# Substitutions in a minibinder against a YdeI/OmpD-associated family protein

The target was a YdeI/OmpD-associated family protein from *Phenylobacterium* sp.

Target sequence: MDTLFFPTPADFRRWLAEHHTSQTELSVGFWKVGSGKPSMTWPQSVDQALAHGWIDGVRHRIDEEAYRIRFTPRKASGIWSQVNLKRYVELDALGLIAPAGRAAYQAGKARSRQYSYEKPAEVFTAAELAQFQANAKAWAGF

Starting binder: MSLAELTSAEAFKELFEEYMREQGTEDPEEQAEFYYAKYPDILENPNLSPGERFMLFMRNYLREQAEDEEAEQ

Computed backbone of the complex, before any changes:
Amino acid sequence: MDTLFFPTPADFRRWLAEHHTSQTELSVGFWKVGSGKPSMTWPQSVDQALAHGWIDGVRHRIDEEAYRIRFTPRKASGIWSQVNLKRYVELDALGLIAPAGRAAYQAGKARSRQYSYEKPAEVFTAAELAQFQANAKAWAGF
Amino acid sequence: MSLAELTSAEAFKELFEEYMREQGTEDPEEQAEFYYAKYPDILENPNLSPGERFMLFMRNYLREQAEDEEAEQ
Repeated sequence: MDTLFFPTPADFRRWLAEHHTSQTELSVGFWKVGSGKPSMTWPQSVDQALAHGWIDGVRHRIDEEAYRIRFTPRKASGIWSQVNLKRYVELDALGLIAPAGRAAYQAGKARSRQYSYEKPAEVFTAAELAQFQANAKAWAGF
Repeated sequence: MSLAELTSAEAFKELFEEYMREQGTEDPEEQAEFYYAKYPDILENPNLSPGERFMLFMRNYLREQAEDEEAEQ
């Protein structure tokens, strides 16, 4: 997928309104402030994604002036952060949530409380745990 | 060496940013700041010890990296 840059959040909203049901991902480019180029900001992109039931993913560096983030539809089983739950409510009060955003919110709402910290063992192998525990020892070093 | 009050947040940042450098991440401090903003439920959770907070943060980070690598093929 080619990376698309959006000068304004309205440009990204228009893309999402047209494509959010037919596309499975988009690489969104962001120009950094120092570039001098017009760019939607990352927080603005999160608002637009929330409105259409999409979510931002991993950030990848392009160069000194730009980075990209892959956006995808939210999975029904996906976890919502408290920040995203709160922001959704604010956007909804402003009339900015599309039907797909509302559907995603209802599906995700009941799963959002402290879920992510309750299952550490399911993610890490013994080797990965040892690696992270070794790194964590620096915290106890004084 | 940091004082106890400096340790929770500053030690976390030093540890994650060093991990990012060890992985060869370009602009490791800038990349790290992005992820601090992505996982506020973990970072701001008063019920987690510093070690638990770091471990859960790393789990979410590594899970997302793996999913992204699979999607990019």

All structures and outcomes here are computed predictions, and none was tested experimentally.

## Helix 3 and the loop before helix 2

Step 1 changed the starting binder's Leu56 to Asp and Arg59 to Gly, and predicted binding was reduced. Leu56 had rested on target Tyr117, whereas Asp56 met target Tyr115 and hydrogen-bonded to the backbone of target Ser116. Glycine gave up most of the arginine's packing against target Val123 and Phe124, and the binder shifted. The lost packing may have outweighed the new bond.

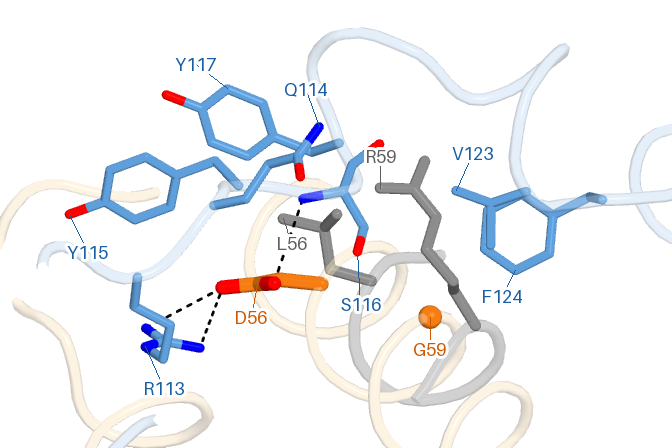
Arg59 to Gly and Leu56 to Asp near target Tyr115, Ser116, Tyr117, Val123 and Phe124, with old side chains gray, new ones orange and target residues blue. Each close-up shows one of several predicted models, with close polar atoms joined by dashes; the text goes by what most predictions agree on, which may be fewer bonds.

Step 2 combined Phe12 to Glu, Glu26 to Met, Glu67 to Gln and Glu69 to Phe, and came out far behind in the prediction. No reliable binding arrangement emerged. Only Glu26 had held a steady contact, a salt bridge with target Arg61 that methionine cannot form.

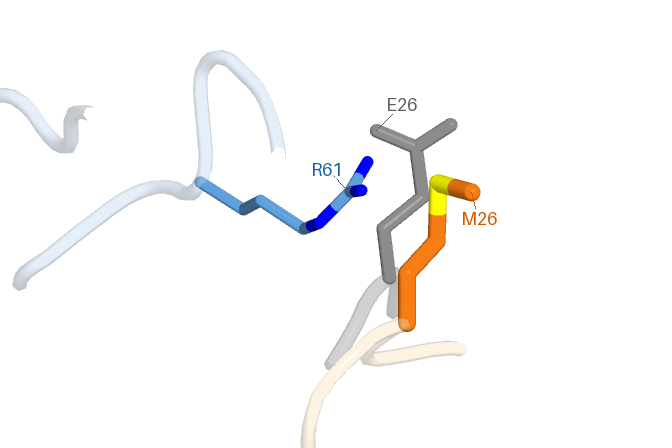
Glu26 to Met beside target Arg61.

In step 3, Ala4 to Arg, Phe12 to Ile, Glu26 to Thr and Glu69 to Leu were predicted to weaken binding. Thr26 still touched target Arg61 but offered no opposing charge. The other substituted positions stayed off the target, although binder Leu15 and Phe54 lost contact with target Trp139.

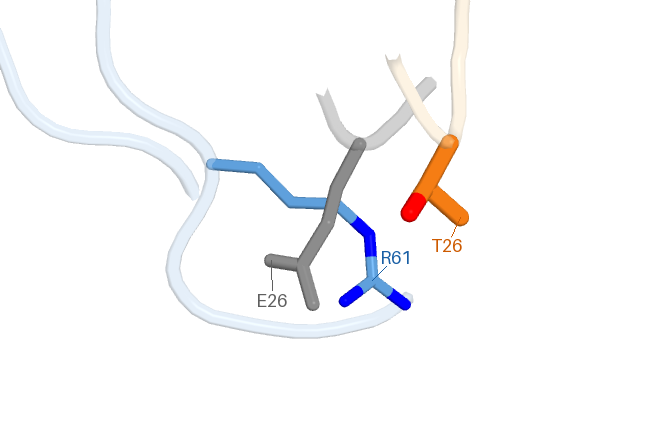
Glu26 to Thr beside target Arg61.

Step 4 introduced Glu26 to Lys, Lys38 to His, Asp68 to Glu and Ala71 to Met, and predicted binding fell sharply. The complex could not be modelled with confidence. Lysine at position 26 might repel target Arg61. However, Lys38 had also lain against target Trp42, and Asp68 had bonded to target His60 and Arg70, so the cause remained open.

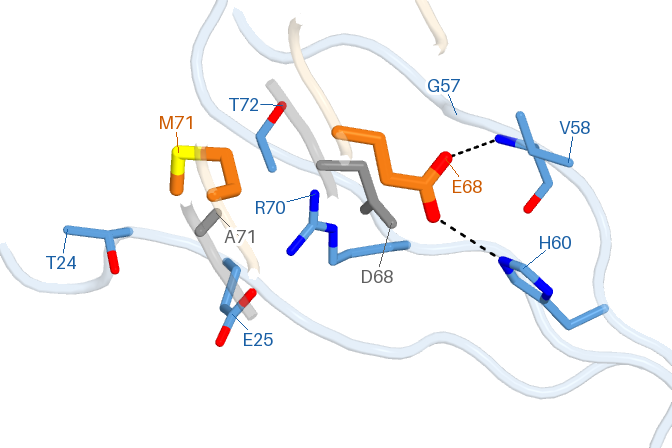
Asp68 to Glu and Ala71 to Met near target Glu25, Val58, His60 and Arg70.

## Contacts around target Val58 and Arg59

Step 5, Pro40 to Ser and Glu64 to Leu, was predicted to strengthen binding. Glu64 had only grazed target Asp56, Gly57 and Val58, while leucine settled against the latter two. Replacing an acid near an aspartate with a nonpolar group plausibly helped, though Ser40, which made less contact with target Val83 than proline had, may also have contributed. This design became the parent.

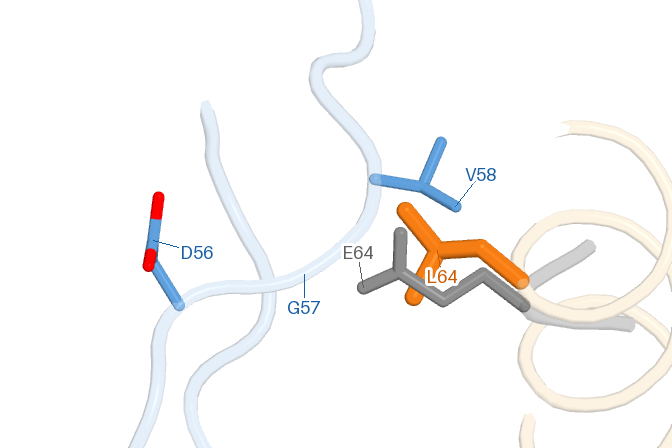
Glu64 to Leu near target Asp56, Gly57 and Val58.

With Tyr36 to Gly, Met55 to Leu and Gln65 to Lys in step 6, predicted binding was essentially unchanged. Leu55 kept the contact with target Phe124 and added target Phe132, while Lys65 drew back from target Val58. Position 36 had no steady contact in either form. The parent was retained.

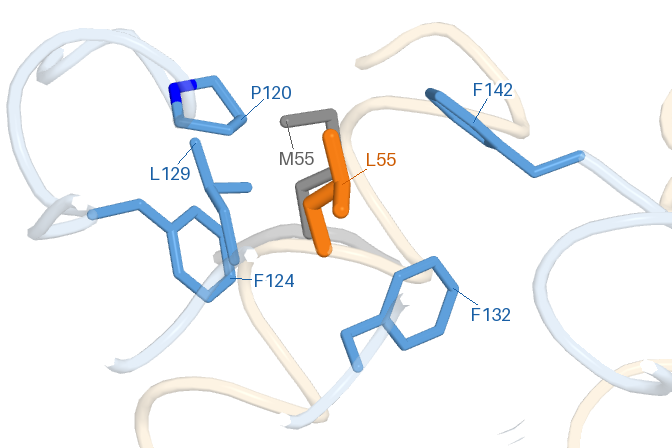
Met55 to Leu near target Phe124 and Phe132.

Step 7, Glu30 to Gln and Tyr39 to Phe, came out behind in the prediction. The salt bridges from Glu30 to target Lys32 and Arg59 became hydrogen bonds from a neutral amide. Since position 39 made no steady contact, the missing charge was the likelier cause.

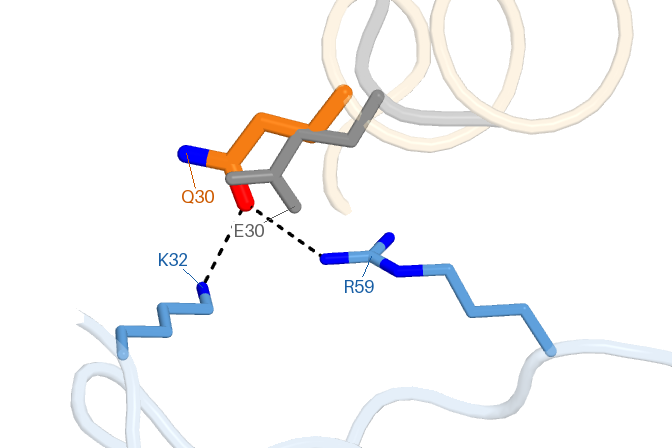
Glu30 to Gln beside target Lys32 and Arg59.

Step 8 repeated Glu30 to Gln and Tyr39 to Phe, adding Met55 to Leu, and predicted binding was again below the parent's. Leu55 reached target Phe124, Phe132 and Phe142, but this broader nonpolar contact apparently could not offset the lost salt bridges.

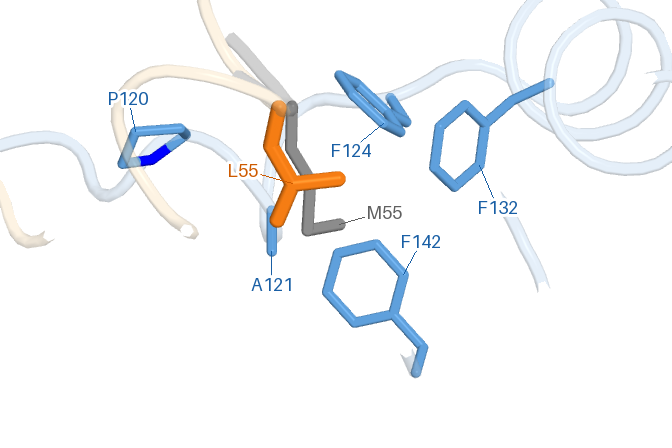
Met55 to Leu among target Phe124, Phe132 and Phe142.

In step 9, Gln31 to Glu, Phe54 to Val and Ala71 to Glu greatly reduced predicted binding. Glu31 traded a hydrogen bond to the backbone of target Arg59 for a salt bridge with its side chain, and Glu71 paired with target Arg70 and Lys75. The smaller Val54 touched target Trp139 instead of Phe132, and the binder moved. The new charge pairs seemingly did not compensate for the altered fit.

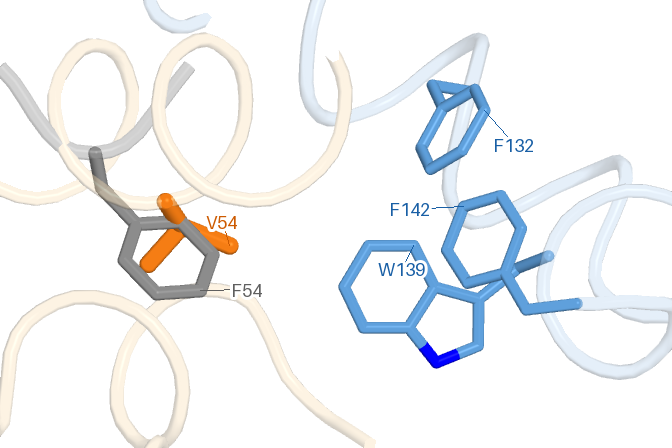
Phe54 to Val near target Phe132, Trp139 and Phe142.

Step 10 made Tyr35 to Phe, Arg59 to Lys and Gln65 to Asp, which were predicted to weaken binding severely. The binder had no dependable placement. Phenylalanine lacks the hydroxyl with which Tyr35 could bond to the backbone of target Arg59. The binder's own Arg59 had bonded to the backbone of target Val123, and Gln65 had leaned on target Val58. Any of these changes could have mattered.

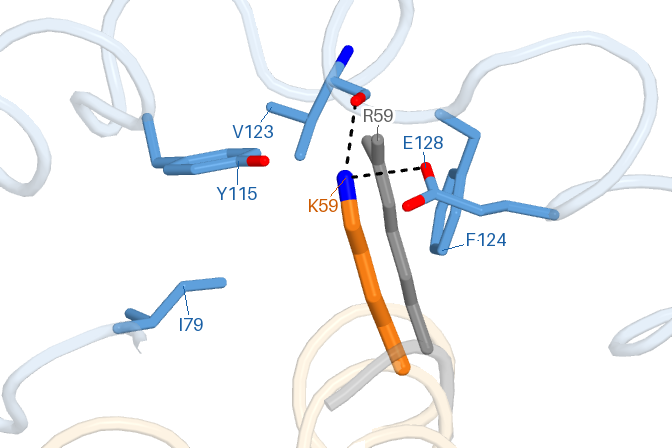
Binder Arg59 to Lys near target Val123, Phe124 and Glu128.

Step 11, comprising Leu3 to Met, Phe34 to Tyr, Tyr35 to Asp and Asp68 to Leu, fell far behind in the prediction. The model found no convincing complex. Phe34 had nestled among target Trp42, Arg59 and Ile69, where an added hydroxyl might fit poorly. The set also removed the ring at position 35 and the acid that had paired with target Arg70.

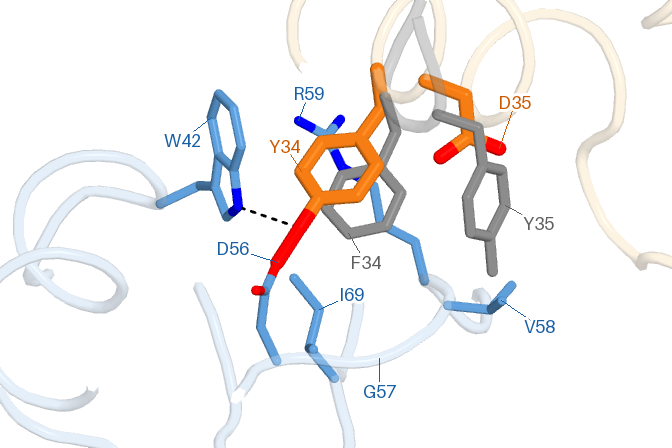
Phe34 to Tyr and Tyr35 to Asp near target Trp42, Val58, Arg59 and Ile69.

In step 12, predicted binding was reduced by Met20 to Leu, Tyr39 to Phe, Ser40 to Ala and Gln65 to Val. The short Val65 scarcely reached target Val58, Ala40 lost a marginal contact with target Val83, and binder Asp27 no longer rested on target Arg61. These modest differences did not clearly explain the result.

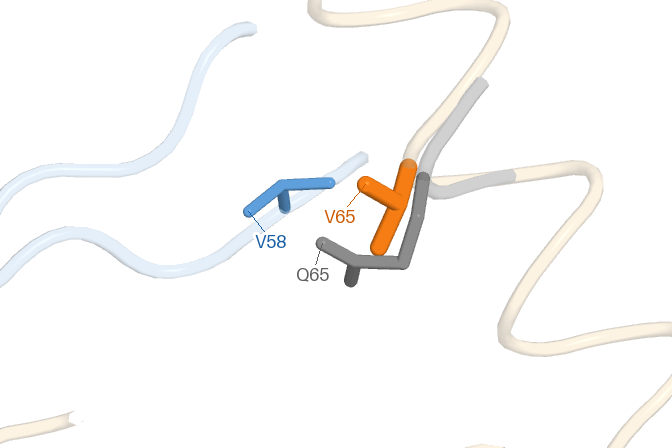
Gln65 to Val beside target Val58.

Step 13 combined Asp27 to Glu, Lys38 to Phe and Ser40 to Met, and predicted binding dropped steeply. The binder's position became uncertain. Asp27 had formed a salt bridge with target Arg59, and Lys38 another with target Asp56. Glutamate preserved the charge at position 27, but phenylalanine removed it at position 38, a plausible though unisolated cause.

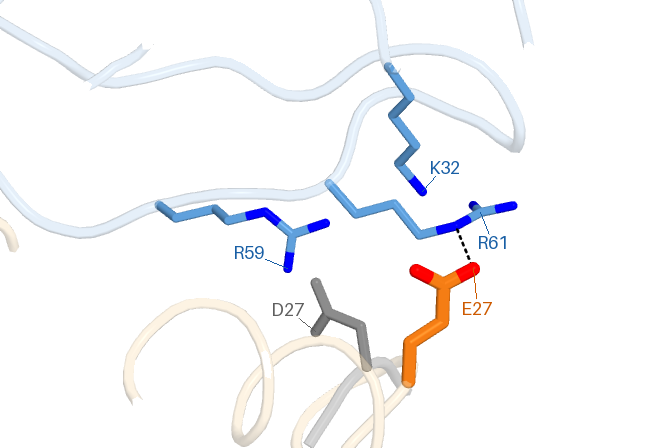
Asp27 to Glu near target Lys32, Arg59 and Arg61.

## The target's aromatic patch and basic residues

Step 14, Leu3 to Ile and Gln65 to Lys, left predicted binding about level, and the parent was kept. Position 3 remained without a steady contact. Lys65 lay against target Val58 as glutamine had, presumably through its long hydrocarbon stem.

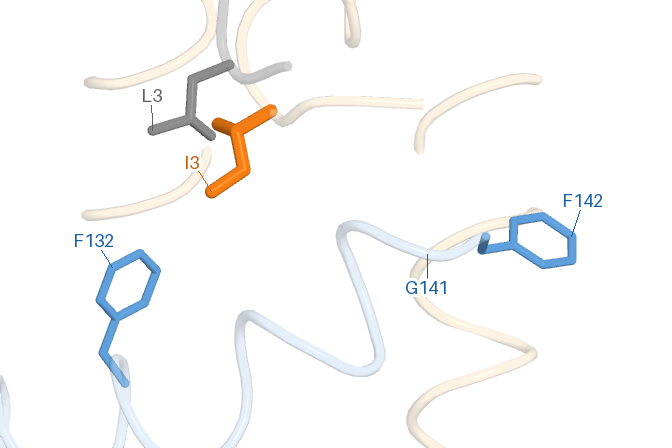
Leu3 to Ile near target Phe132, Gly141 and Phe142.

In step 15, Leu3 to Ile, Tyr35 to Trp, Tyr39 to Phe and Met55 to Leu improved predicted binding. Trp35 exchanged the tyrosine's hydrogen bond for packing on target Val58, which binder Phe34 now also touched, while binder Leu64 and Gln65 left it. Ile3 reached target Phe142, and Leu55 stayed on target Phe124. Only the tryptophan had not appeared in earlier steps, making it a likely contributor, but it was never tried alone. All were carried into the new parent.

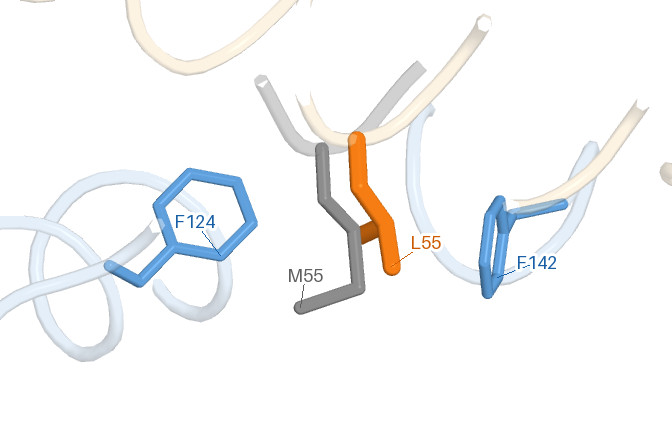
Met55 to Leu near target Phe124 and Phe142.

Step 16, Glu22 to Ile and Leu55 to Phe, made no appreciable difference to predicted binding. Phe55 spread across target Pro120, Phe124 and Phe132, but binder Leu62 lost contact with target Phe132, and Ile22 gave up the glutamate's contact with target Lys137. Gains and losses may have cancelled, and neither substitution was kept.

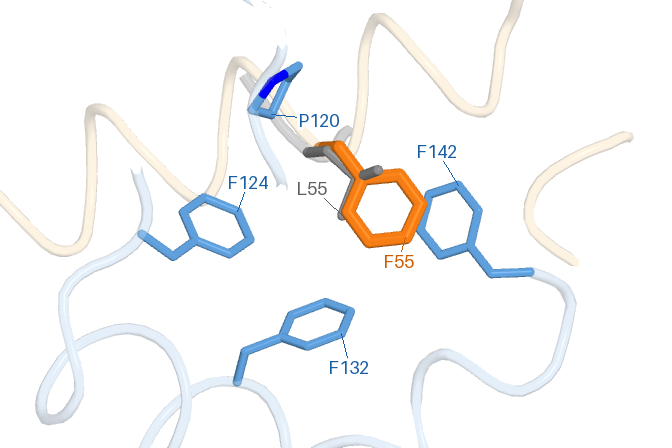
Leu55 to Phe among target Pro120, Phe124, Phe132 and Phe142.

Step 17, Leu15 to Phe, Glu30 to Asp and Tyr36 to Gly, came out ahead in the prediction. Phe15 reached target Phe142, where leucine had made no steady contact. Unlike glutamine earlier, Asp30 preserved the salt bridges to target Lys32 and Arg59, and it also packed against that arginine. Gly36 stayed off the target. The aromatic contact and the shorter acid could both have helped, and the whole set was retained.

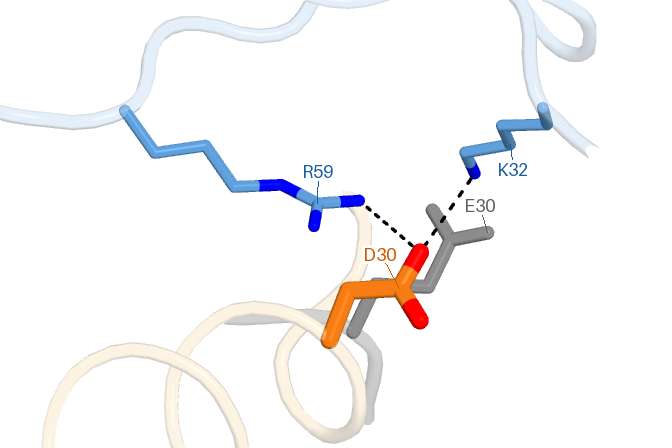
Glu30 to Asp beside target Lys32 and Arg59.

## The interface as a whole

The design from step 17 was the best overall, combining the substitutions of steps 5, 15 and 17. Its interface was modelled with confidence, and its predicted binding was far better than the starting binder's.

Final binder: MSIAELTSAEAFKEFFEEYMREQGTEDPEDQAEFWGAKFSDILENPNLSPGERFLLFMRNYLRLQAEDEEAEQ

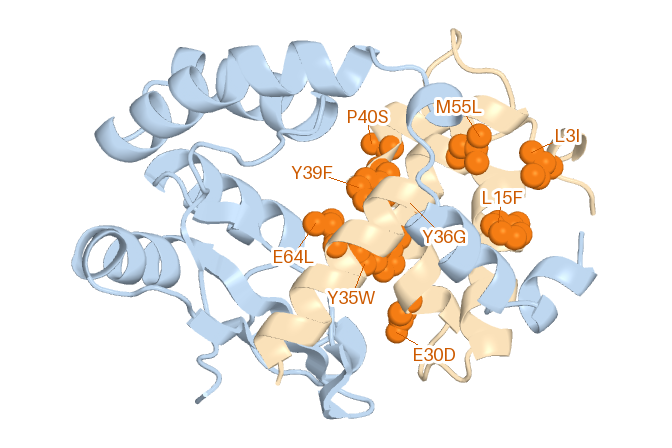
The final complex, with the target pale blue, the binder pale orange and side chains that differ from the start as orange spheres.

The predictions favored acids facing the target's basic residues: binder position 30 against Lys32 and Arg59, position 26 against Arg61, and positions 68 and 72 near His60, Arg68 and Arg70. They also favored nonpolar side chains on two surfaces. Binder Phe34 and Trp35 covered the region of target Trp42, Val58 and Ile69, with binder Lys38 pairing with target Asp56 alongside. Binder Ile3, Phe15, Phe54, Leu55, Met58 and Leu62 met the aromatic patch of target Phe124, Phe132, Trp139 and Phe142. Binder position 55 accommodated methionine, leucine or phenylalanine.

Because substitutions came in groups, the changes to avoid are inferred. The predictions disfavored sets that removed the charge at binder position 26, 30, 38 or 68, shrank binder Phe54, or replaced binder Phe34 or Arg59. Extra salt bridges brought no predicted gain when the surrounding fit was disturbed.